# Fitting a helical minibinder to a MarR-type protein

An arginine lay on one of the target's strands, its long, charged side chain next to a nonpolar patch of proline, isoleucine and valine. With nearby loops and helices, these residues formed the binding site on an HTH marR-type domain-containing protein. Its partner was a minibinder of 85 residues. All structures and changes in binding described here were computed, and none was checked by experiment.

Target sequence: MISESATLGALVRHLIECLDGEVEKSYEAQGLAWRPRYTPVLRALMELGPASIKTVALKIGISHSAVSQTVSQMTREGLVELRKGDDGRERILVLTAKTQVMVPELQRHWLAVNAAADQLDAELSAPLSSIVREALAALDARRFGERISAAAASLPSRDRE

Starting binder: SLSEEEREERVQRRLLQNFFFEVFPEEYLKMRKRARREHGSDLFSEEQLKELIKKVKREKPEAEEVLKKVLEGASGEEFERLKKV

Structure prediction before any mutation:
Amino acid sequence: MISESATLGALVRHLIECLDGEVEKSYEAQGLAWRPRYTPVLRALMELGPASIKTVALKIGISHSAVSQTVSQMTREGLVELRKGDDGRERILVLTAKTQVMVPELQRHWLAVNAAADQLDAELSAPLSSIVREALAALDARRFGERISAAAASLPSRDRE
Amino acid sequence: SLSEEEREERVQRRLLQNFFFEVFPEEYLKMRKRARREHGSDLFSEEQLKELIKKVKREKPEAEEVLKKVLEGASGEEFERLKKV
């Protein structure tokens, strides 16, 4: 049940849980040993080819350490490996055969997830994906921290009673 | 700026190249150096891909089933030619 008084942050968190929780269950139901957090790494490698963790992190737009943690987990599950590059110091991330054979099924699954998201958008008074894109563009233009600071400056001073 | 078809073709080519890196890491790196020198790109030419397919069939027949699955995910005139190698 969703609280009628929930904040924006709480509502967004709950929405993400409803979406990603069900996507994770859908991987399990299809017998796919996959987690939603692996998908950005896979998509980056599909666009870049074999690449270093640094290059993947730049492509995804998250920290090197966050990608490294995900890669560690994927490696333990036999989904990726790190190999030597041209000079032996470069470590290059490669998809294993296990992951390679999963790709067509993962891509079909992503199409189904996208179609379900499109249906959800169509049921609403306005497409949620469009509103989220607008919000992200607004936050890129003026970061949320700046908006918080401006709001805090407008608050009344503490009472001098 | 790339069309959706061109982006998809690049993804399919990179998945095939990832397979070759796993199976023939030294030959992959050699081919990448060649592609960078000749084309300024990590994308392999059709000729390089054909050479690697032939090498798999000759030297790693146990990997042919995975290669077939990777190629089955690809479409387009180039990949239809590669499937025939």

In the starting model, the binder's first helix met that arginine, Arg83, and the patch formed by Pro50, Ile92 and Val94. It also reached the target helices bearing Met46 and Gln100. The binder's second helix faced the target loop around Asp86, and its fourth rested against Gln100 and Val101.

A script chose each mutation and applied it to the parent, meaning the best design found up to that point.

## Asn18 to Gln

Asn18, in the binder's first helix, lay against the target's Leu95 and hydrogen-bonded to its backbone. Changing it to glutamine greatly reduced predicted binding.

The design could not be placed on the target with confidence, so it offered no new contacts to inspect. Glutamine carries the same amide one carbon farther out, which may have spoiled the geometry of the bond to Leu95.

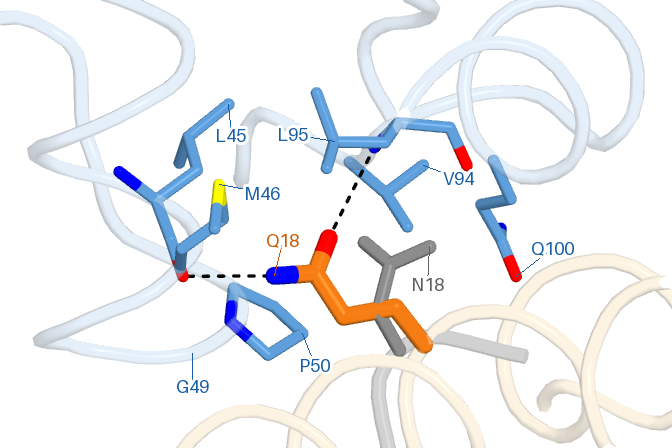
Binder Asn18 to Gln, with the old side chain in gray, the new one in orange, and target residues including Val94, Leu95 and Gln100 in blue. Each close-up shows one of several predicted models, with close polar atoms joined by dashes; only those that persist from model to model count as bonds in the text.

## Leu15 to Val

The binder's Leu15 touched the target's Met46 and Val103, while its backbone hydrogen-bonded to Gln100. With valine in its place, predicted binding was sharply reduced.

No reliable pose emerged. Valine is also hydrophobic, but it is shorter and less suited to a helix, and it probably could not reach the surface that leucine covered.

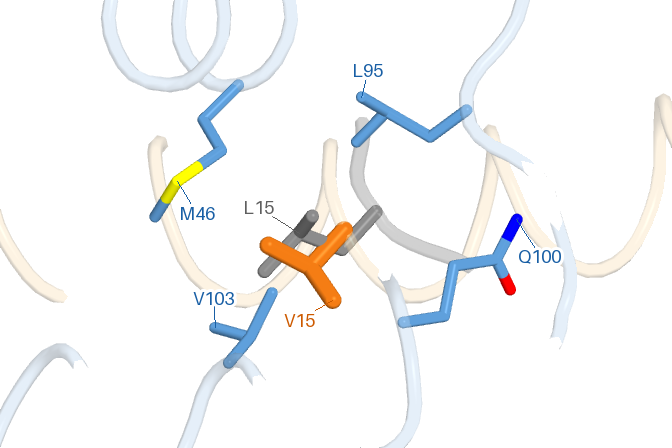
Binder Leu15 to Val, beside the target's Met46, Leu95, Gln100 and Val103.

## Leu15 to Ser

Another design put serine in place of the same leucine, the binder's contact with target Met46 and Val103. Predicted binding was again far lower than the parent's.

The binder's placement was uncertain here too. Serine and valine differ in polarity but are both short, suggesting that this position needed a longer stretch of hydrocarbon.

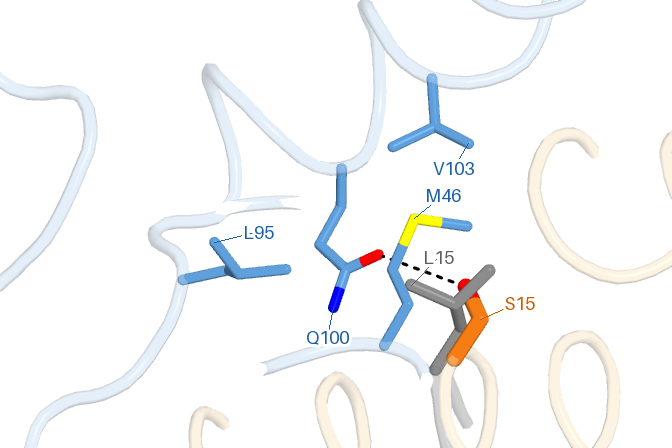
Binder Leu15 to Ser, with Met46, Leu95, Gln100 and Val103 of the target.

## Phe21 to His

Phe21 of the binder sat against the target's Pro50, Arg83, Ile92 and Val94. Exchanging it for histidine brought a large reduction in predicted binding.

The modelled complex was too doubtful to interpret. Histidine keeps a flat ring, but a smaller and more polar one, likely a poor match for this mostly nonpolar patch.

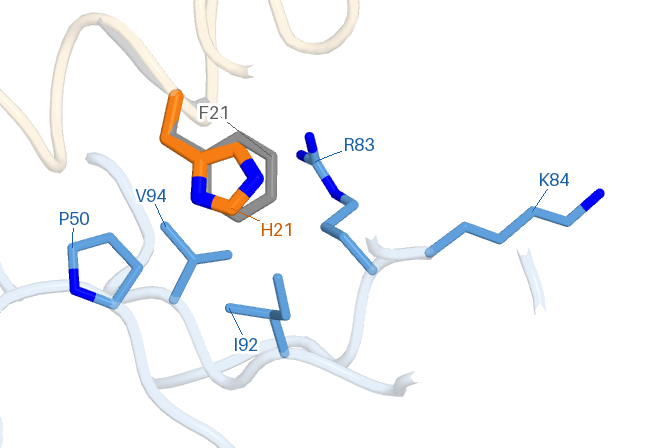
Binder Phe21 to His, overlaid on the parent's pose, with target Pro50, Arg83, Ile92 and Val94.

## Phe21 to Leu

Leucine was next to replace the binder's Phe21 over the target patch around Pro50 and Ile92. Predicted binding was strongly reduced.

This design also lacked a trustworthy pose. Being hydrophobic was apparently not enough, and the breadth of the phenyl ring may have been needed to span the patch.

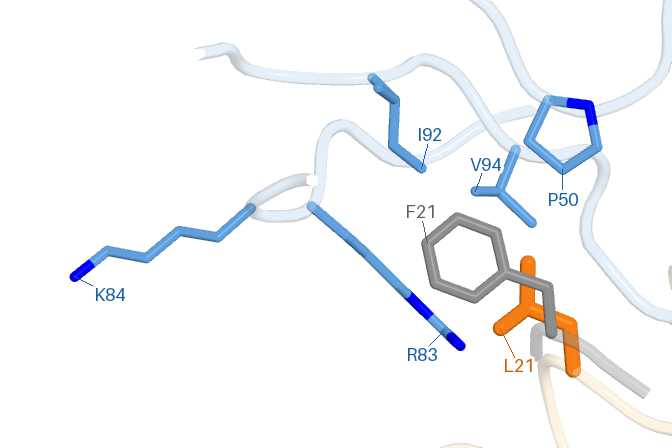
Binder Phe21 to Leu, among the target's Pro50, Arg83, Ile92 and Val94.

## Phe19 to Lys

The binder's Phe19 only grazed the target's Gln100. When it became lysine, predicted binding was reduced by a wide margin.

No dependable pose was found, and the parent's faint contact did not explain so large a loss. Phe19 may have helped hold the binder's own helices together. The starting design remained the parent.

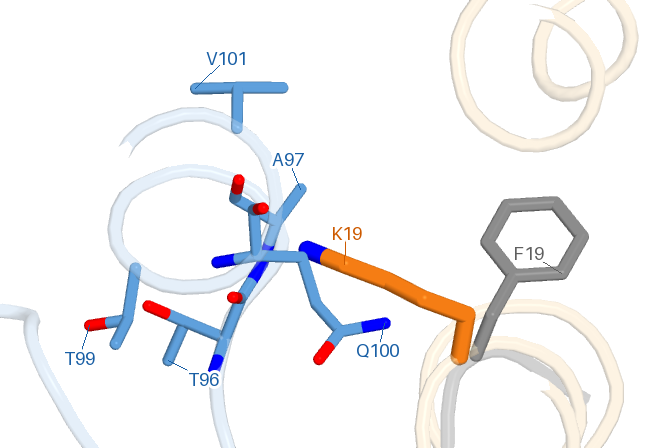
Binder Phe19 to Lys, superimposed on the parent's pose, near target Ala97, Gln100 and Val101.

## Arg14 to Asn

Arg14 of the binder lay along the target's Glu47, Leu48 and Gly49, hydrogen-bonding to the backbone of Glu47 and Leu48. Its mutation to asparagine greatly improved predicted binding.

Asn14 still touched Gly49, but its hydrogen bonds went to the backbone of Met46 and Glu47. A target helix ends here, and such ends typically leave carbonyl groups exposed. A short amide may have capped them more neatly than a long, flexible arginine could. This design became the parent.

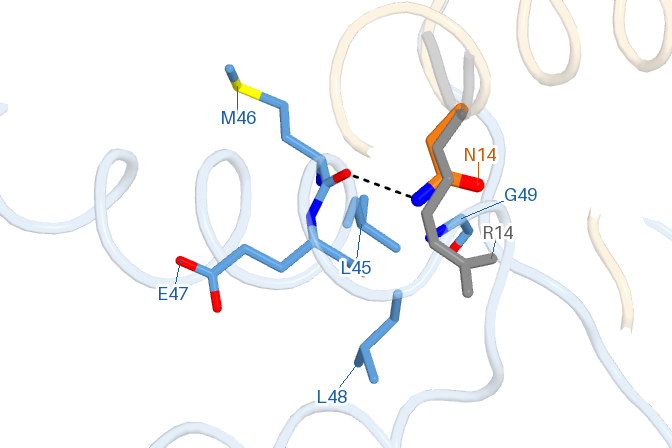
Binder Arg14 to Asn, alongside the target segment from Leu45 to Gly49.

## Glu22 to Val

In the starting model, the binder's Glu22 touched the target's Thr96 and Ala97 and hydrogen-bonded to the Ala97 backbone, while its own backbone bonded to Arg83. Placing valine here, with Asn14 retained, improved predicted binding.

Val22 kept the backbone bond to Arg83 and settled against the target's Val94. Elsewhere, target Gln100 gained a contact with the binder's Asn18 and a hydrogen bond to the backbone of Phe19. Removing a charge from the edge of the nonpolar patch may have let the helix sit more snugly. The design carrying both Asn14 and Val22 became the parent.

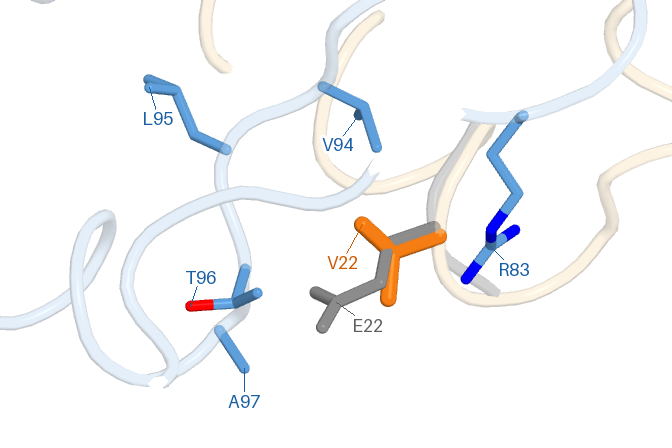
Binder Glu22 to Val, with the target's Arg83, Val94, Thr96 and Ala97.

## Phe21 to Glu

In the new parent, the binder's Phe21 still covered target Pro50, Arg83, Ile92 and Val94, and its backbone hydrogen-bonded to Arg83. Glutamate at this position severely reduced predicted binding.

The prediction gave no credible arrangement of the two proteins. Although glutamate can pair with arginine, any such attraction was probably outweighed by losing the ring and pressing a charge against nonpolar side chains.

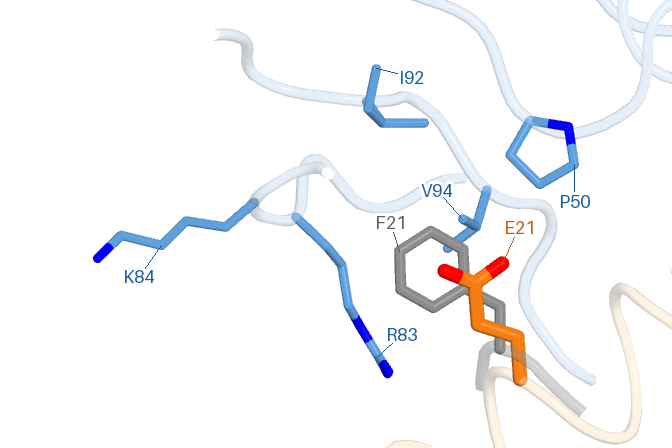
Binder Phe21 to Glu, shown with target Pro50, Arg83, Ile92 and Val94.

## Leu15 to Arg

This design substituted arginine for the binder's Leu15, which in the parent touched target Val103 and bonded through its backbone to Gln100. Predicted binding was reduced.

Arg15 reached both Met46 and Val103 and added hydrogen bonds to the side chain and backbone of Gln100. The binder's Arg7 also gained a salt bridge with target Glu47. However, Gln100 lost its interactions with the binder's Asn18 and Phe19. Arginine's long hydrocarbon stem seemed to stand in partly for leucine, as valine and serine could not, while its polar tip may have disrupted a better arrangement around Gln100.

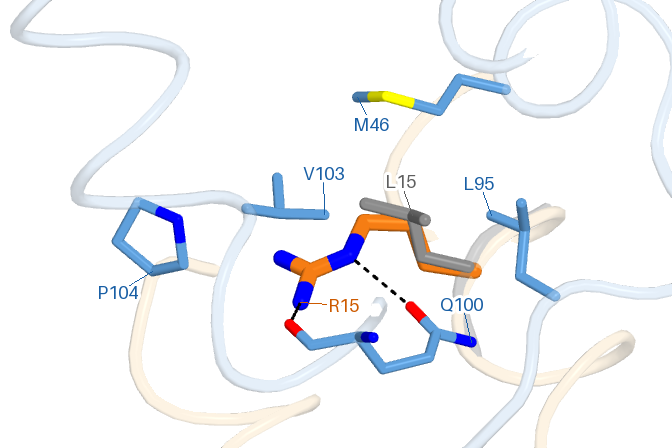
Binder Leu15 to Arg, next to the target's Met46, Gln100 and Val103.

## Tyr28 to Arg

Tyr28, in the binder's second helix, rested on the target's Pro50. A steep reduction in predicted binding followed its mutation to arginine.

Arg28 formed a salt bridge with target Asp86 in place of the proline contact. The binder's Leu29 also lost touch with target Gly85, and its Arg32 lost a salt bridge with Glu90. Aromatic rings stack well on proline, and the new charge pair apparently could not repay that loss and the disturbance along the helix.

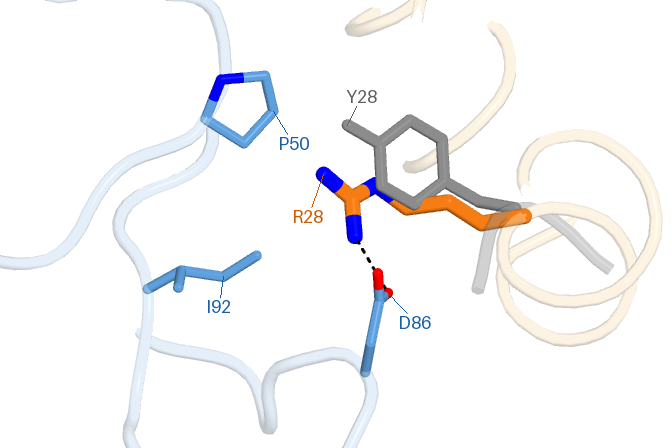
Binder Tyr28 to Arg, with Pro50, Asp86 and Ile92 of the target.

## Arg10 to Pro

The binder's Arg10 made only glancing contact with the target's Met46 and Glu47. Proline in its place reduced predicted binding.

Pro10 still brushed Met46, so the contacts explained little. Proline lacks the backbone amide hydrogen that a helix uses for its internal bonds, and it may have distorted the first helix one turn before Asn14.

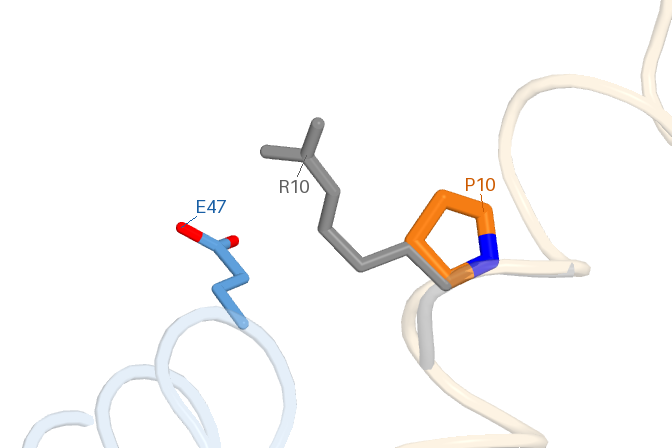
Binder Arg10 to Pro, near the target's Glu47.

## Val22 to Gln

Glutamine replaced the binder's Val22, which touched target Val94 and bonded through its backbone to Arg83. Predicted binding was essentially unchanged.

Gln22 preserved the backbone bond and leaned on the target's Thr96 instead. Glutamine is close to glutamate in shape but is neutral, so the earlier gain at this position may have owed more to removing the charge than to valine itself. The parent kept Val22.

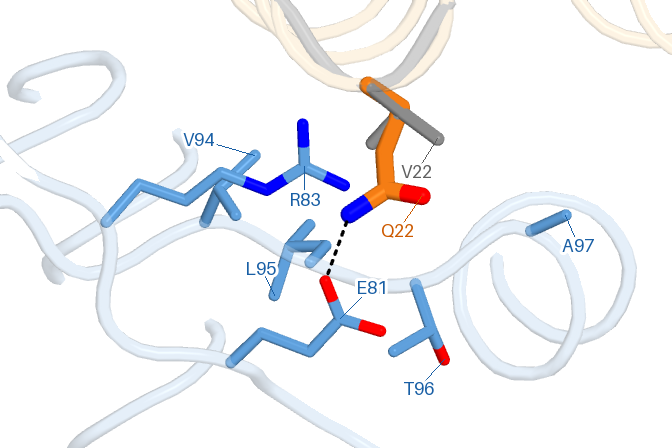
Binder Val22 to Gln, beside target Arg83, Val94 and Thr96.

## Leu29 to Ile

Leu29, in the binder's second helix, lay against the target loop at Gly85 and Asp86. Switching to its isomer, isoleucine, left predicted binding reduced.

Ile29 only skimmed Lys84, Gly85 and Asp86. The binder's Arg36 gained a salt bridge with Asp86, while Arg32 lost its bridge with Glu90. Isoleucine branches closer to the backbone, which probably left less bulk where the side chain met the loop.

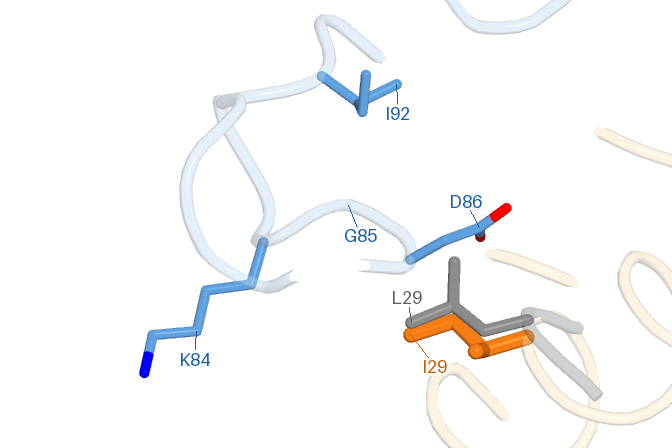
Binder Leu29 to Ile, with the target's Lys84, Gly85, Asp86 and Ile92.

## Arg10 to Lys

The binder's Arg10, on the fringe of target Met46 and Glu47, was changed to lysine. This left predicted binding about the same, and the parent was retained.

Lys10 lightly touched Glu47. Unlike proline, lysine preserves both the positive charge and a normal helical backbone, which seemed sufficient at this peripheral position.

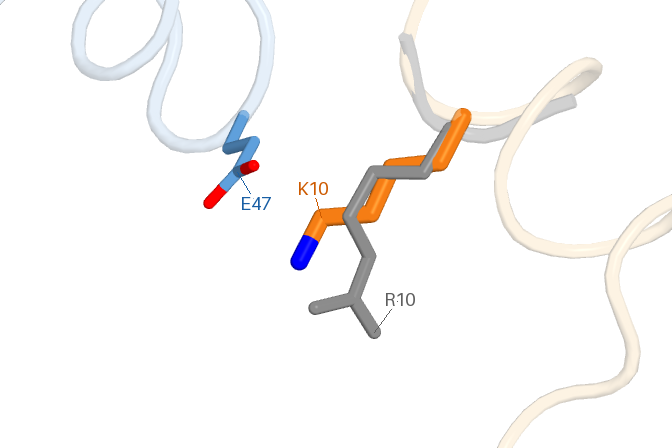
Binder Arg10 to Lys, shown with Glu47 of the target.

## Phe21 to Ile

Isoleucine took the place of the binder's Phe21, whose ring contacted the target's Pro50, Arg83, Ile92 and Val94. Predicted binding was heavily reduced.

Ile21 kept the backbone bond to Arg83, but its side chain packed only against Val94. The binder also lost the links from Val22 to target Arg83, Leu29 to Gly85 and Arg32 to Glu90. New ones from Val11 to target Glu47, Arg36 to Asp86 and Val66 to Val101 did not compensate. Together with histidine, leucine and glutamate, this result suggested that the patch called for a broad, nonpolar ring.

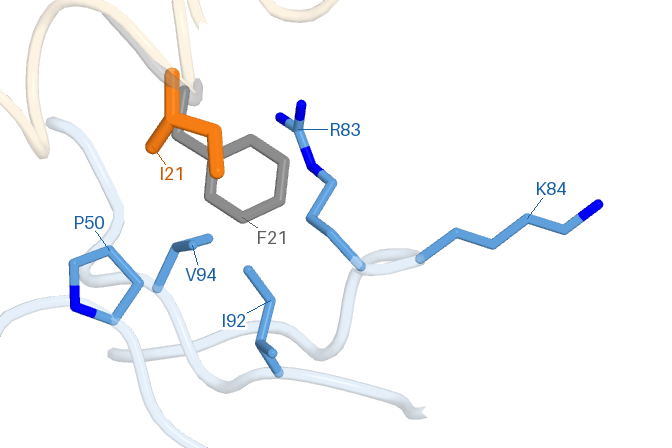
Binder Phe21 to Ile, amid target Pro50, Arg83, Ile92 and Val94.

## The design with Arg14 to Asn and Glu22 to Val

The best design overall carried two mutations, Arg14 to Asn and Glu22 to Val. Its predicted binding was greatly improved over the start, and its interface was modelled with confidence.

Final binder: SLSEEEREERVQRNLLQNFFFVVFPEEYLKMRKRARREHGSDLFSEEQLKELIKKVKREKPEAEEVLKKVLEGASGEEFERLKKV

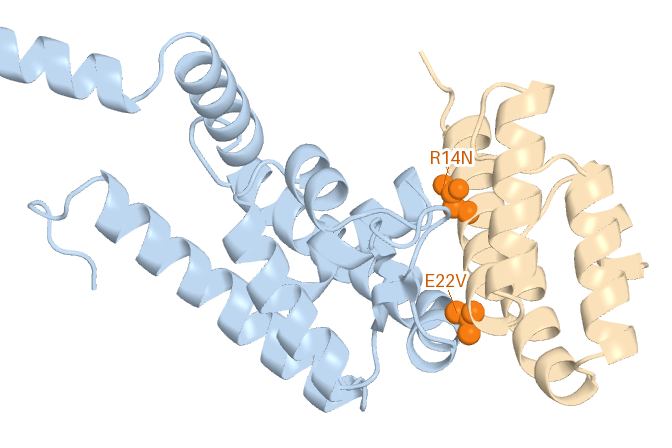
The whole final complex, with the target in pale blue, the binder in pale orange, and the binder's Asn14 and Val22 side chains as orange spheres.

## What this target wanted from a binder

The predictions favored an interface carried by the binder's first helix. They preferred phenylalanine at position 21, spanning target Pro50, Arg83, Ile92 and Val94, and leucine at 15, reaching Val103. Asparagine suited positions 14 and 18, where its short amide bonded to the target's backbone. At 22, neutral valine and glutamine did about equally well, and valine did better than glutamate.

On the binder's second helix, the models favored Tyr28 against target Pro50 and Leu29 against Gly85 and Asp86. The binder's Arg32 paired with target Asp86 and Glu90, and its Lys69 and Val70 touched Val101 and Gln100, though these positions were never varied.

The predictions argued against smaller or polar side chains at binder position 21, short or charged ones at 15, a longer amide at 18 and isoleucine at 29. They also disfavored trading Tyr28 for a salt bridge. Even positions with little target contact needed care, since proline at 10 and lysine at 19 both reduced predicted binding, possibly by disturbing the binder's own fold.